Case study: a three-helix minibinder against the molybdopterin synthase sulfur carrier subunit

The target is the molybdopterin synthase sulfur carrier subunit from Dacini, possibly one domain of the full protein.

Target sequence: MSCVAEDNLVEVKVLFFAKAREISGLSSTTFITEQHIHVSKLLNQICQKFAVDSIRDSCVIAINECYCDNLVNLQEGDEVAIIPAISGG
Starting binder sequence: DEEEEEVDEFVEYTFRYLKDKGKDYEGFSEEFREELREIAREIVEYYSPEARERWARILVRVIEKRL

Computed backbone of the complex, before any changes:
Amino acid sequence: MSCVAEDNLVEVKVLFFAKAREISGLSSTTFITEQHIHVSKLLNQICQKFAVDSIRDSCVIAINECYCDNLVNLQEGDEVAIIPAISGG
Amino acid sequence: DEEEEEVDEFVEYTFRYLKDKGKDYEGFSEEFREELREIAREIVEYYSPEARERWARILVRVIEKRL
């Protein structure tokens, strides 16, 4: 009922590597999202907001230096790394 | 250069891990290897050596998505 009952929002630090850094124009940024979220939804949100949709399906997400491919429990200040697949020329 | 040695060791550790998993990485192009080194360099710059093993497993995932 109250406005603060939009519970489990956390602010995380998003890190863009390689092609993701080039496309977004950012090496890092902050992002507010749901504390309990599926990795695919989190990736979609980040890609849509920071204009990296073109590589979304090829990216790996790491949270606090751990690979995650399912549901995650984010904490305030967590580091979310976006690492695209290597193109190989 | 001490940082480049760390990057080289990290990349070789990652490839050794792939070889132990039975993946054939000898077919990778030099361009592929250079892009992997770029990611590895960024990881080494940002993260402490304590995180090295965890990041090696992440790099394996990155390589596996290419395969």

All structures and binding outcomes described here are computed with a model that scores the interface; nothing has been measured.

The first mutant carries F32->M in helix 2 and E50->K in helix 3 of the binder. It ranks higher than the starting design, which serves as the first reference. F32 packs against the target's I86 and G88, and M32 covers the same two residues. Position 50 has no steady target contact with either side chain. Methionine is flexible and may settle more easily against this surface, but the contacts hardly explain the gain, and the two mutations are not separated. The mutant becomes the reference, carrying M32 and K50 forward.

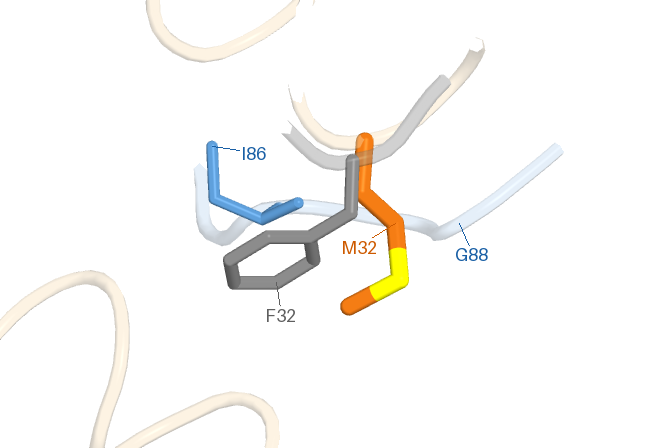
F32->M beside the target's I86 and G88, with the old side chain gray, the new one orange and the target's residues blue. In every panel, a dashed line is a polar contact in that particular model; some don't hold up in repeat predictions, and the text doesn't count them.

The next mutant combines F28->L in the loop before helix 2, E35->V in helix 2 and R61->N in helix 3. It is expected to be a much weaker binder than the reference. There, E35 packs on the target's I86 and S87 and hydrogen-bonds to the S87 side chain and to the backbone of S87 and G88. R61 packs on Y67, and F28 only grazes I86. The model finds no reliable placement for the mutant, so its new contacts cannot be read. Valine's side chain cannot form hydrogen bonds, which probably hurts at position 35, though the three mutations are not separated. The reference stays.

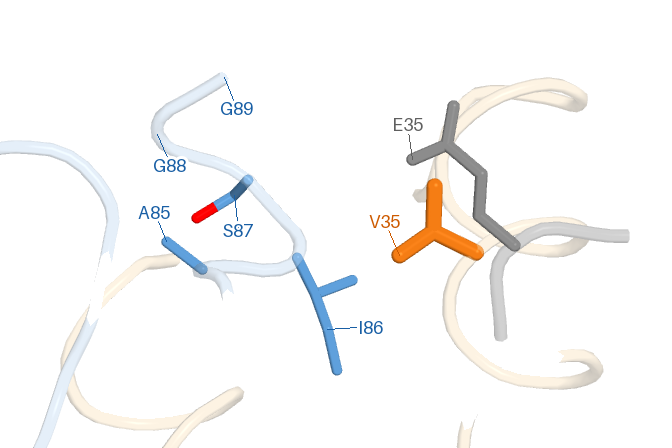
E35->V with the target's A85, I86, S87, G88 and G89.

E35->Q in helix 2 is now paired with K65->Y near the end of helix 3. The pair is expected to reduce affinity. Q35 still packs on the target's I86 and S87, but of E35's hydrogen bonds only the one to the S87 backbone remains. K65 lies along S58, C59 and V60, whereas Y65 leaves that strip and packs on A85. Glutamine is polar like glutamate but uncharged, and that difference may matter here; the shift at position 65 could contribute just as much. The reference is unchanged.

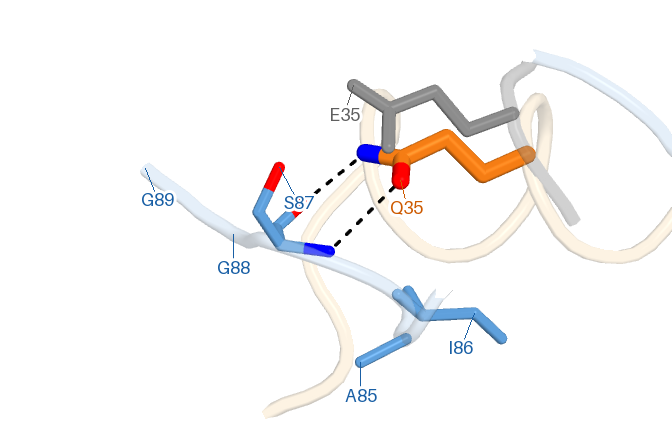
E35->Q with the target's A85, I86, S87, G88 and G89.

Another mutant joins I39->V in helix 2 to K65->I in helix 3. It ranks lower than the reference. I39 packs on the target's I83, while V39 makes only marginal contact with F17 and A18. At position 65, contact with S58 and C59 disappears and only V60 is still covered. Both new side chains are smaller than the ones they replace, which plausibly accounts for the lost coverage. How the penalty divides between them is unknown, and neither is kept.

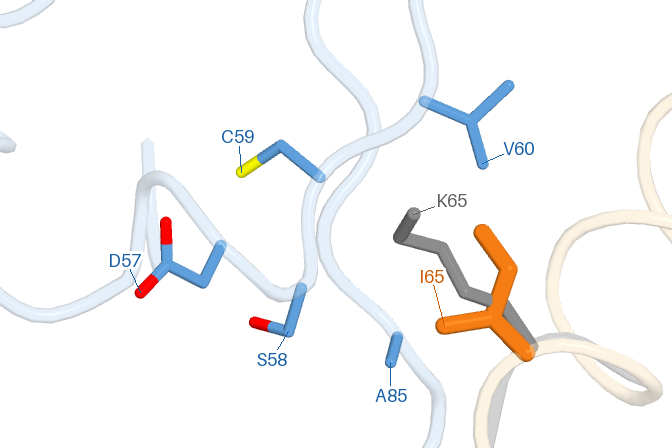
K65->I with the target's D57, S58, C59, V60 and A85.

I58->Y and K65->M, both in helix 3, come together next. This mutant is predicted to be strongly deleterious. In the reference, I58 packs on the target's A62 and E65, and K65 on S58, C59 and V60. With both residues changed, the binder has no dependable modelled position on the target. Tyrosine is bulkier than isoleucine and may crowd the surface around A62, but the pair offers no way to tell which mutation does the damage. The reference remains as it was.

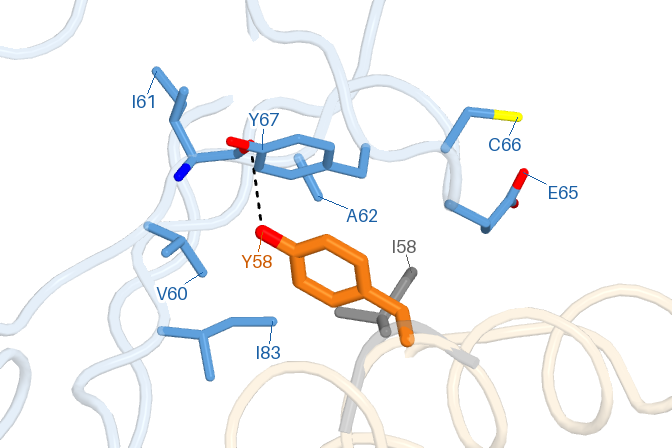
I58->Y with the target's V60, I61, A62, E65, C66, Y67 and I83.

The following mutant has a single mutation, R66->S, at the end of helix 3. It is predicted to be beneficial, and here the effect belongs to one residue. R66 packs on the target's I86 and S87 and hydrogen-bonds to the backbone of both. S66 keeps the packing and the backbone hydrogen bond at I86 but gives up S87. Meanwhile E35 gains a hydrogen bond to the backbone of G89, and V62 loses contact with A85. A small polar side chain seems sufficient here, perhaps fitting with less crowding than arginine. S66 joins the reference.

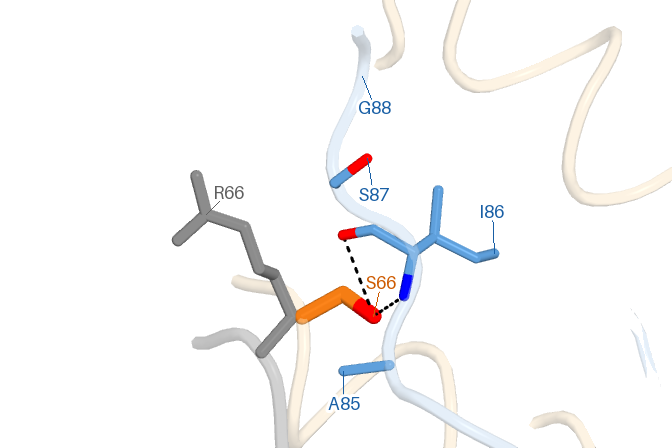
R66->S with the target's A85, I86, S87 and G88.

I43->Y in helix 2, W55->L in helix 3 and S66->V, also in helix 3, make up the next mutant. It is expected to be a far weaker binder. In the reference, I43 packs on the target's F17, W55 covers F17, E65 and I83, and S66 holds the I86 backbone. The model cannot place the mutant with confidence, so none of these contacts can be followed. Valine's side chain cannot replace serine's hydrogen bond, one likely cost among three entangled changes. The reference carries on without them.

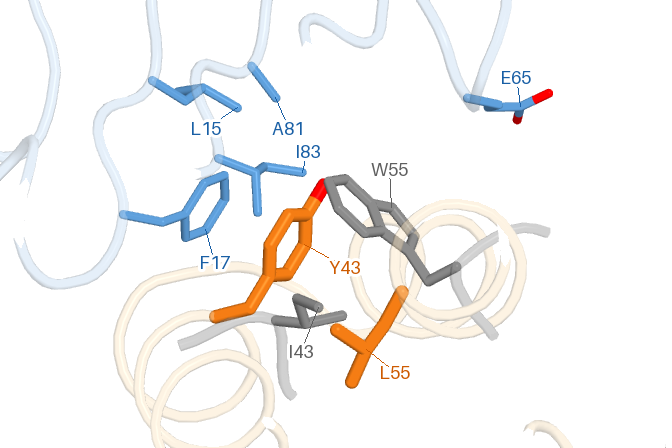
W55->L and I43->Y with the target's L15, F17, E65, A81 and I83.

E35->L in helix 2 is tried with R61->Y in helix 3. Affinity is expected to fall sharply. L35 still packs on the target's I86 but loses S87 and every hydrogen bond that E35 makes to S87, G88 and G89. Y61 actually gains contact, packing on V60 as well as Y67. Elsewhere, I39 loses I83 and Y46 loses its hydrogen bond to K13. The leucine is the likelier culprit, since it is hydrophobic where hydrogen bonding is needed, but the pair does not prove it. Neither mutation is retained.

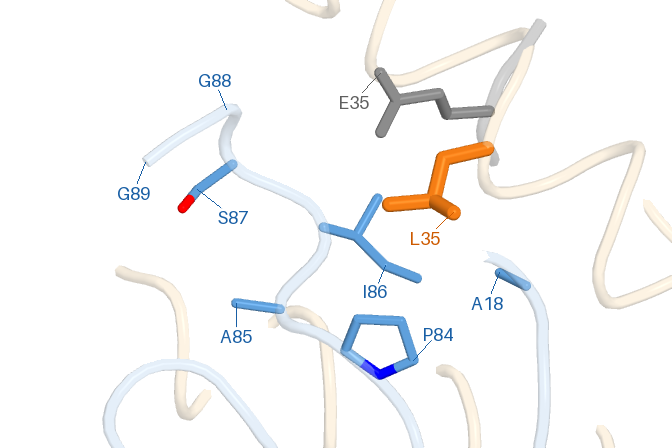
E35->L with the target's A18, P84, A85, I86, S87, G88 and G89.

The next mutant places E35->P in helix 2 and I58->L in helix 3. It ranks far below the reference. P35 touches only the target's I86, and the hydrogen bonds of E35 are gone. L58 keeps A62, gives up E65 and reaches Y67 and I83. E31 loses G88, and Y46 loses both K13 and L15. Proline disrupts helices, so the harm may extend beyond its own position, though I58->L cannot be cleared. The reference holds.

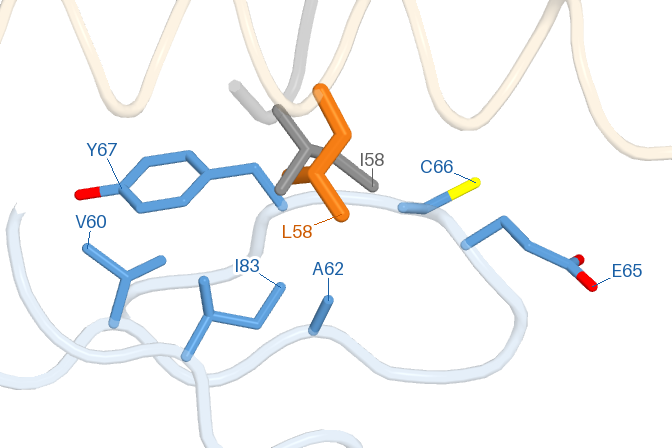
I58->L with the target's V60, A62, E65, C66, Y67 and I83.

L36->K in helix 2 and I58->V in helix 3 are combined next. The mutant is predicted to be strongly deleterious. L36 packs on the target's I86, and I58 on A62 and E65; after the changes, no trustworthy placement emerges. Lysine puts a charge where a hydrophobic side chain meets a hydrophobic residue, a plausible reason for the failure. The share due to V58 remains open. The reference does not change.

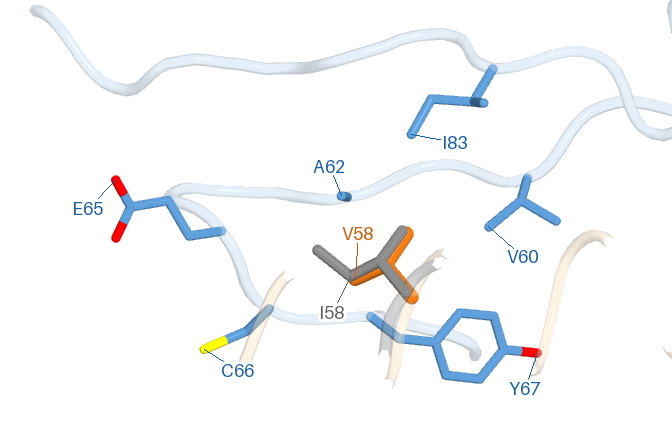
I58->V with the target's V60, A62, E65, C66, Y67 and I83.

Three mutations follow together: I43->V in helix 2, and A51->V and V62->M in helix 3. The mutant is expected to bind less strongly than the reference. V43 still packs on the target's F17, and V51, like A51, makes only slight contact with E65. M62 keeps I83, trades V60 for A85 and I86, and coincides with E35 losing its hydrogen bond to the G89 backbone. K65 gains one to the C59 backbone. Gains and losses are mixed, so the contacts do not settle the cause. All three changes are dropped.

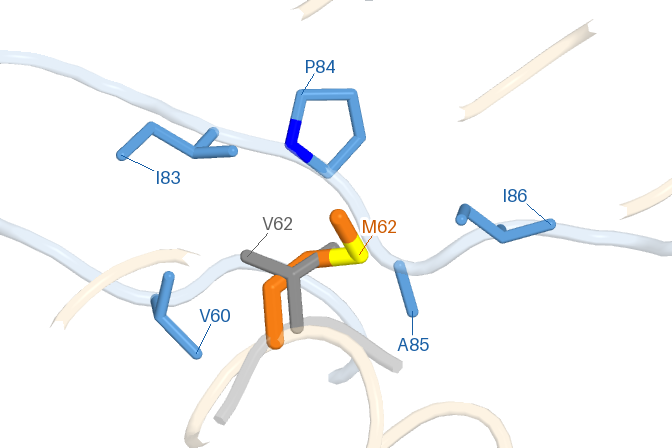
V62->M with the target's V60, I83, P84, A85 and I86.

E35->R and Y46->F, both in helix 2, form the next mutant. It ranks lower than the reference. R35 packs on the target's I86 but loses S87 and all of E35's hydrogen bonds. Y46 hydrogen-bonds to K13 and packs on L15, while F46 has no steady contact. E31 also loses G88, although K65 gains a hydrogen bond to the C59 backbone. Arginine reverses the charge at position 35 and phenylalanine lacks tyrosine's hydroxyl; either could be costly. The reference stands.

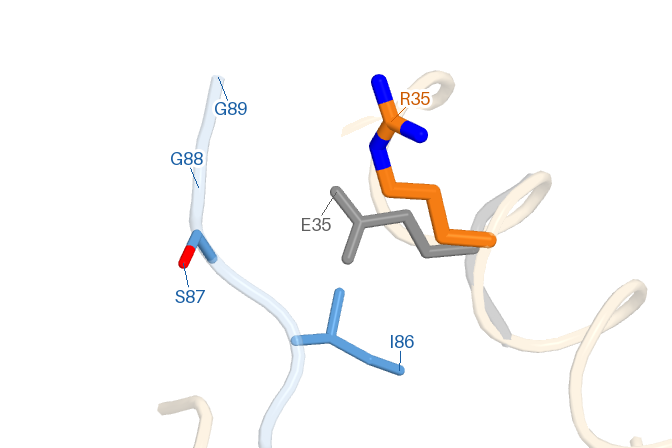
E35->R with the target's I86, S87, G88 and G89.

E31->Y at the start of helix 2 now accompanies A51->L in helix 3. The pair is expected to reduce affinity. E31 packs on the target's G88, but Y31 makes no steady contact. L51 packs more firmly on E65 than A51 does, and R61 gains V60. Against that, E35 loses its packing on S87 and its hydrogen bonds to the backbone of G88 and G89. The bulk of tyrosine may disturb this small, glycine-rich stretch, though A51->L is not excluded as a cause. Neither enters the reference.

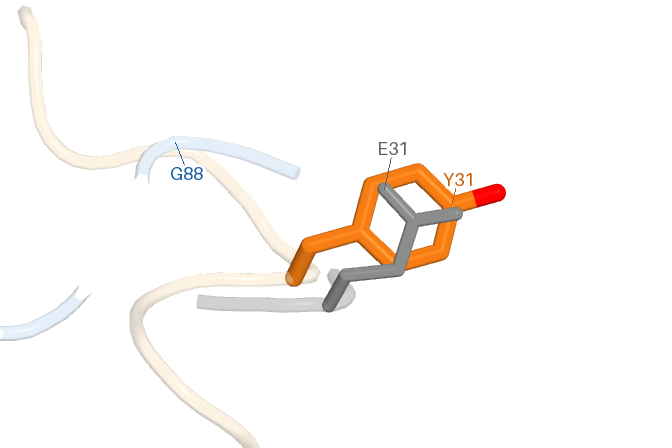
E31->Y with the target's G88.

Next come E3->L in helix 1 and R61->H in helix 3. Together they are predicted to be beneficial. Position 3 has no steady target contact before or after, while both R61 and H61 pack on the target's Y67. Histidine is aromatic and smaller than arginine, which may suit the tyrosine ring, but the contact lists barely differ and L3 may contribute through the binder itself. The reference now includes L3 and H61.

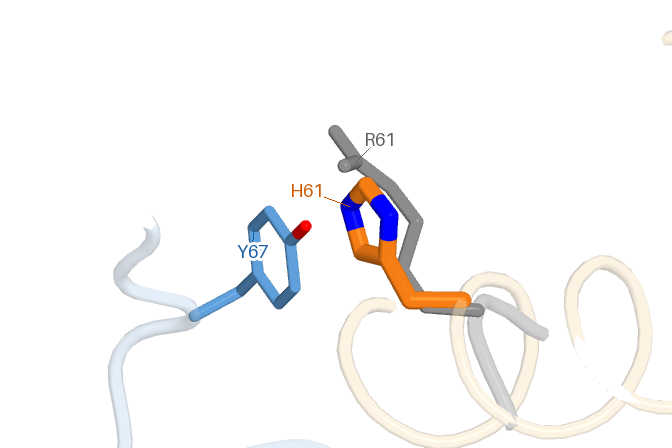
R61->H with the target's Y67.

The next mutant has I39->L in helix 2 and I58->V in helix 3. It is expected to be a weaker binder than the reference. L39 keeps the target's I83 and adds F17, and E38 is no longer close to the like-charged E22. V58 keeps A62 but exchanges E65 for C66. The smaller valine may leave the surface less well filled, yet the contacts otherwise look favorable and do not clearly explain the loss. The reference keeps I39 and I58.

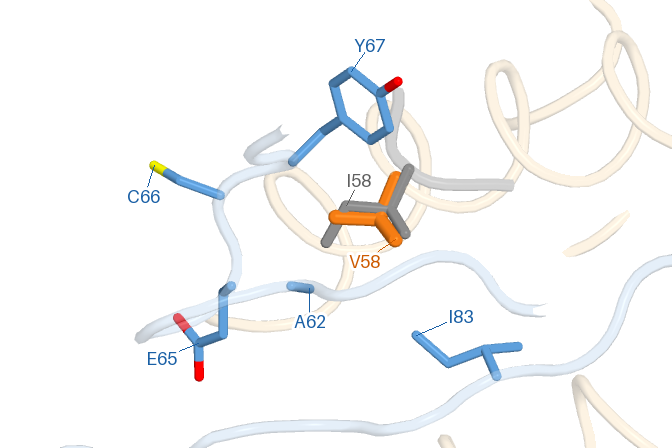
I58->V with the target's A62, E65, C66, Y67 and I83.

The same two mutations, I39->L and I58->V, return with W55->M in helix 3. This combination is expected to enhance affinity. Since only W55->M separates it from the previous mutant, that mutation accounts for the reversal in this setting. W55 covers the target's F17, E65, A81 and I83, whereas M55 keeps only E65. Around it, L39 packs on F17 and I83, V58 on A62 and Y67, Y47 gains F17 while losing its hydrogen bond to E79, and Y46 and A51 gain packing on E79 and E65. The slimmer methionine may let its neighbors settle closer. All three mutations join the reference.

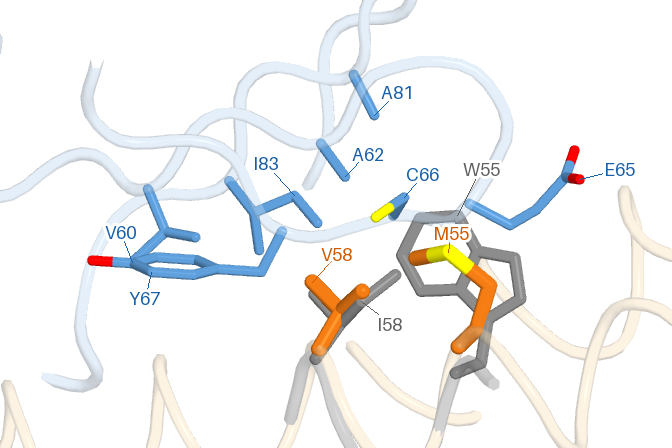
I58->V and W55->M with the target's V60, A62, E65, C66, Y67, A81 and I83.

F28->P in the loop before helix 2 is paired with H61->D in helix 3. The mutant ranks far lower than the reference. F28's marginal contact with the target's I86 vanishes, while D61 still packs on Y67. V62 gains A85, and K65 trades A85 for a hydrogen bond to the C59 backbone. Proline's rigidity may strain the loop, but these contacts do not explain so large a drop. F28 and H61 stay.

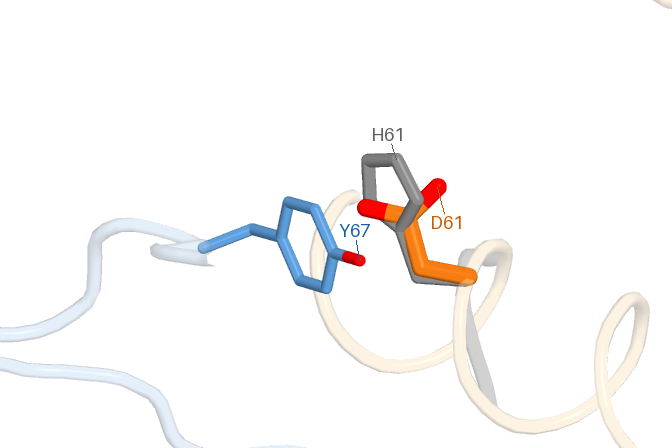
H61->D with the target's Y67.

Y25->H in the loop before helix 2 joins I43->V within that helix. The pair is predicted to be beneficial. Neither Y25 nor H25 has a steady target contact, and I43 and V43 both pack on the target's F17. E35 gains packing on S87. Valine is slightly smaller than isoleucine and may fit beside F17 with less crowding, but H25 could equally be responsible. Both mutations are carried forward.

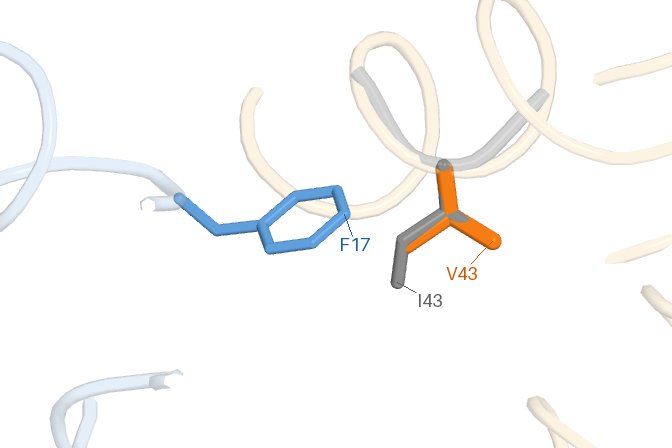
I43->V with the target's F17.

D1->S at the start of the chain and F28->L in the loop before helix 2 are introduced together. The mutant ranks higher than the reference. Neither position has a steady target contact before or after, and E35 loses packing on S87 while L36 loses I86. The interface therefore offers no explanation; an effect on the binder's own fold is possible but not shown. With S1 and L28 included, this mutant becomes the reference.

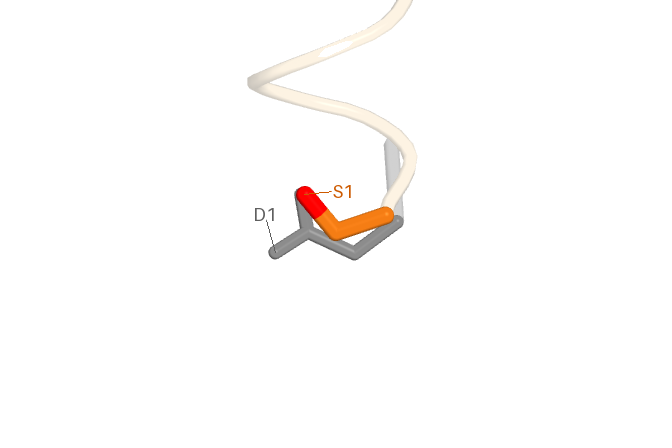
D1->S, with no target residue close enough to be drawn.

This is the best design overall, and it is expected to be a much stronger binder than the starting one.

Final binder sequence: SELEEEVDEFVEYTFRYLKDKGKDHEGLSEEMREELRELAREVVEYYSPKARERMARVLVHVIEKSL

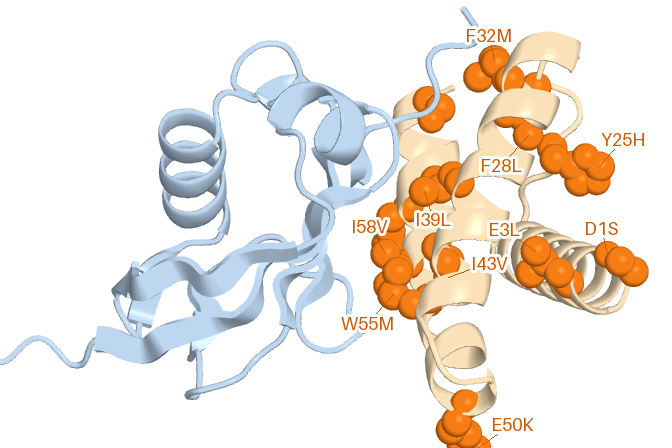
The whole final complex, with the target pale blue, the binder pale orange and the side chains that differ from the start shown as orange spheres.

What this target wants from a binder, as far as the predictions go, is a polar grip on one end and fitted hydrophobic packing beside it. At the target's I86 to G89 stretch, they favor glutamate at binder position 35: V, Q, L, P and R all rank lower there, though always alongside other mutations. Serine at 66 is the one choice supported by a mutation tested alone. Methionine at 32 and L36 add hydrophobic cover near I86, and a lysine at 36 is best avoided.

Around the target's F17 and I83, medium-sized hydrophobic residues are favored: L39, V43 and V62. M55 earns its place by turning the I39->L and I58->V pair from a loss into a gain. V58 suits the A62 and C66 area in that setting, but not in the two combinations that keep W55. Near Y67, histidine at 61 is favored over aspartate, whereas N, Y and the original arginine are harder to judge because their partners changed too.

K65 should probably stay, since Y, I and M all accompany losses along the target's S58 to V60 strip. Y46 likely needs its hydroxyl near K13 and E79. E42, paired with the target's R21, and R54, paired with its E65, are never altered; their opposite charges make sense, but their importance is untested. Above all, the predictions advise against giving up E35's hydrogen bonds, placing proline in helix 2, or judging a helix 3 mutation without regard to its neighbors.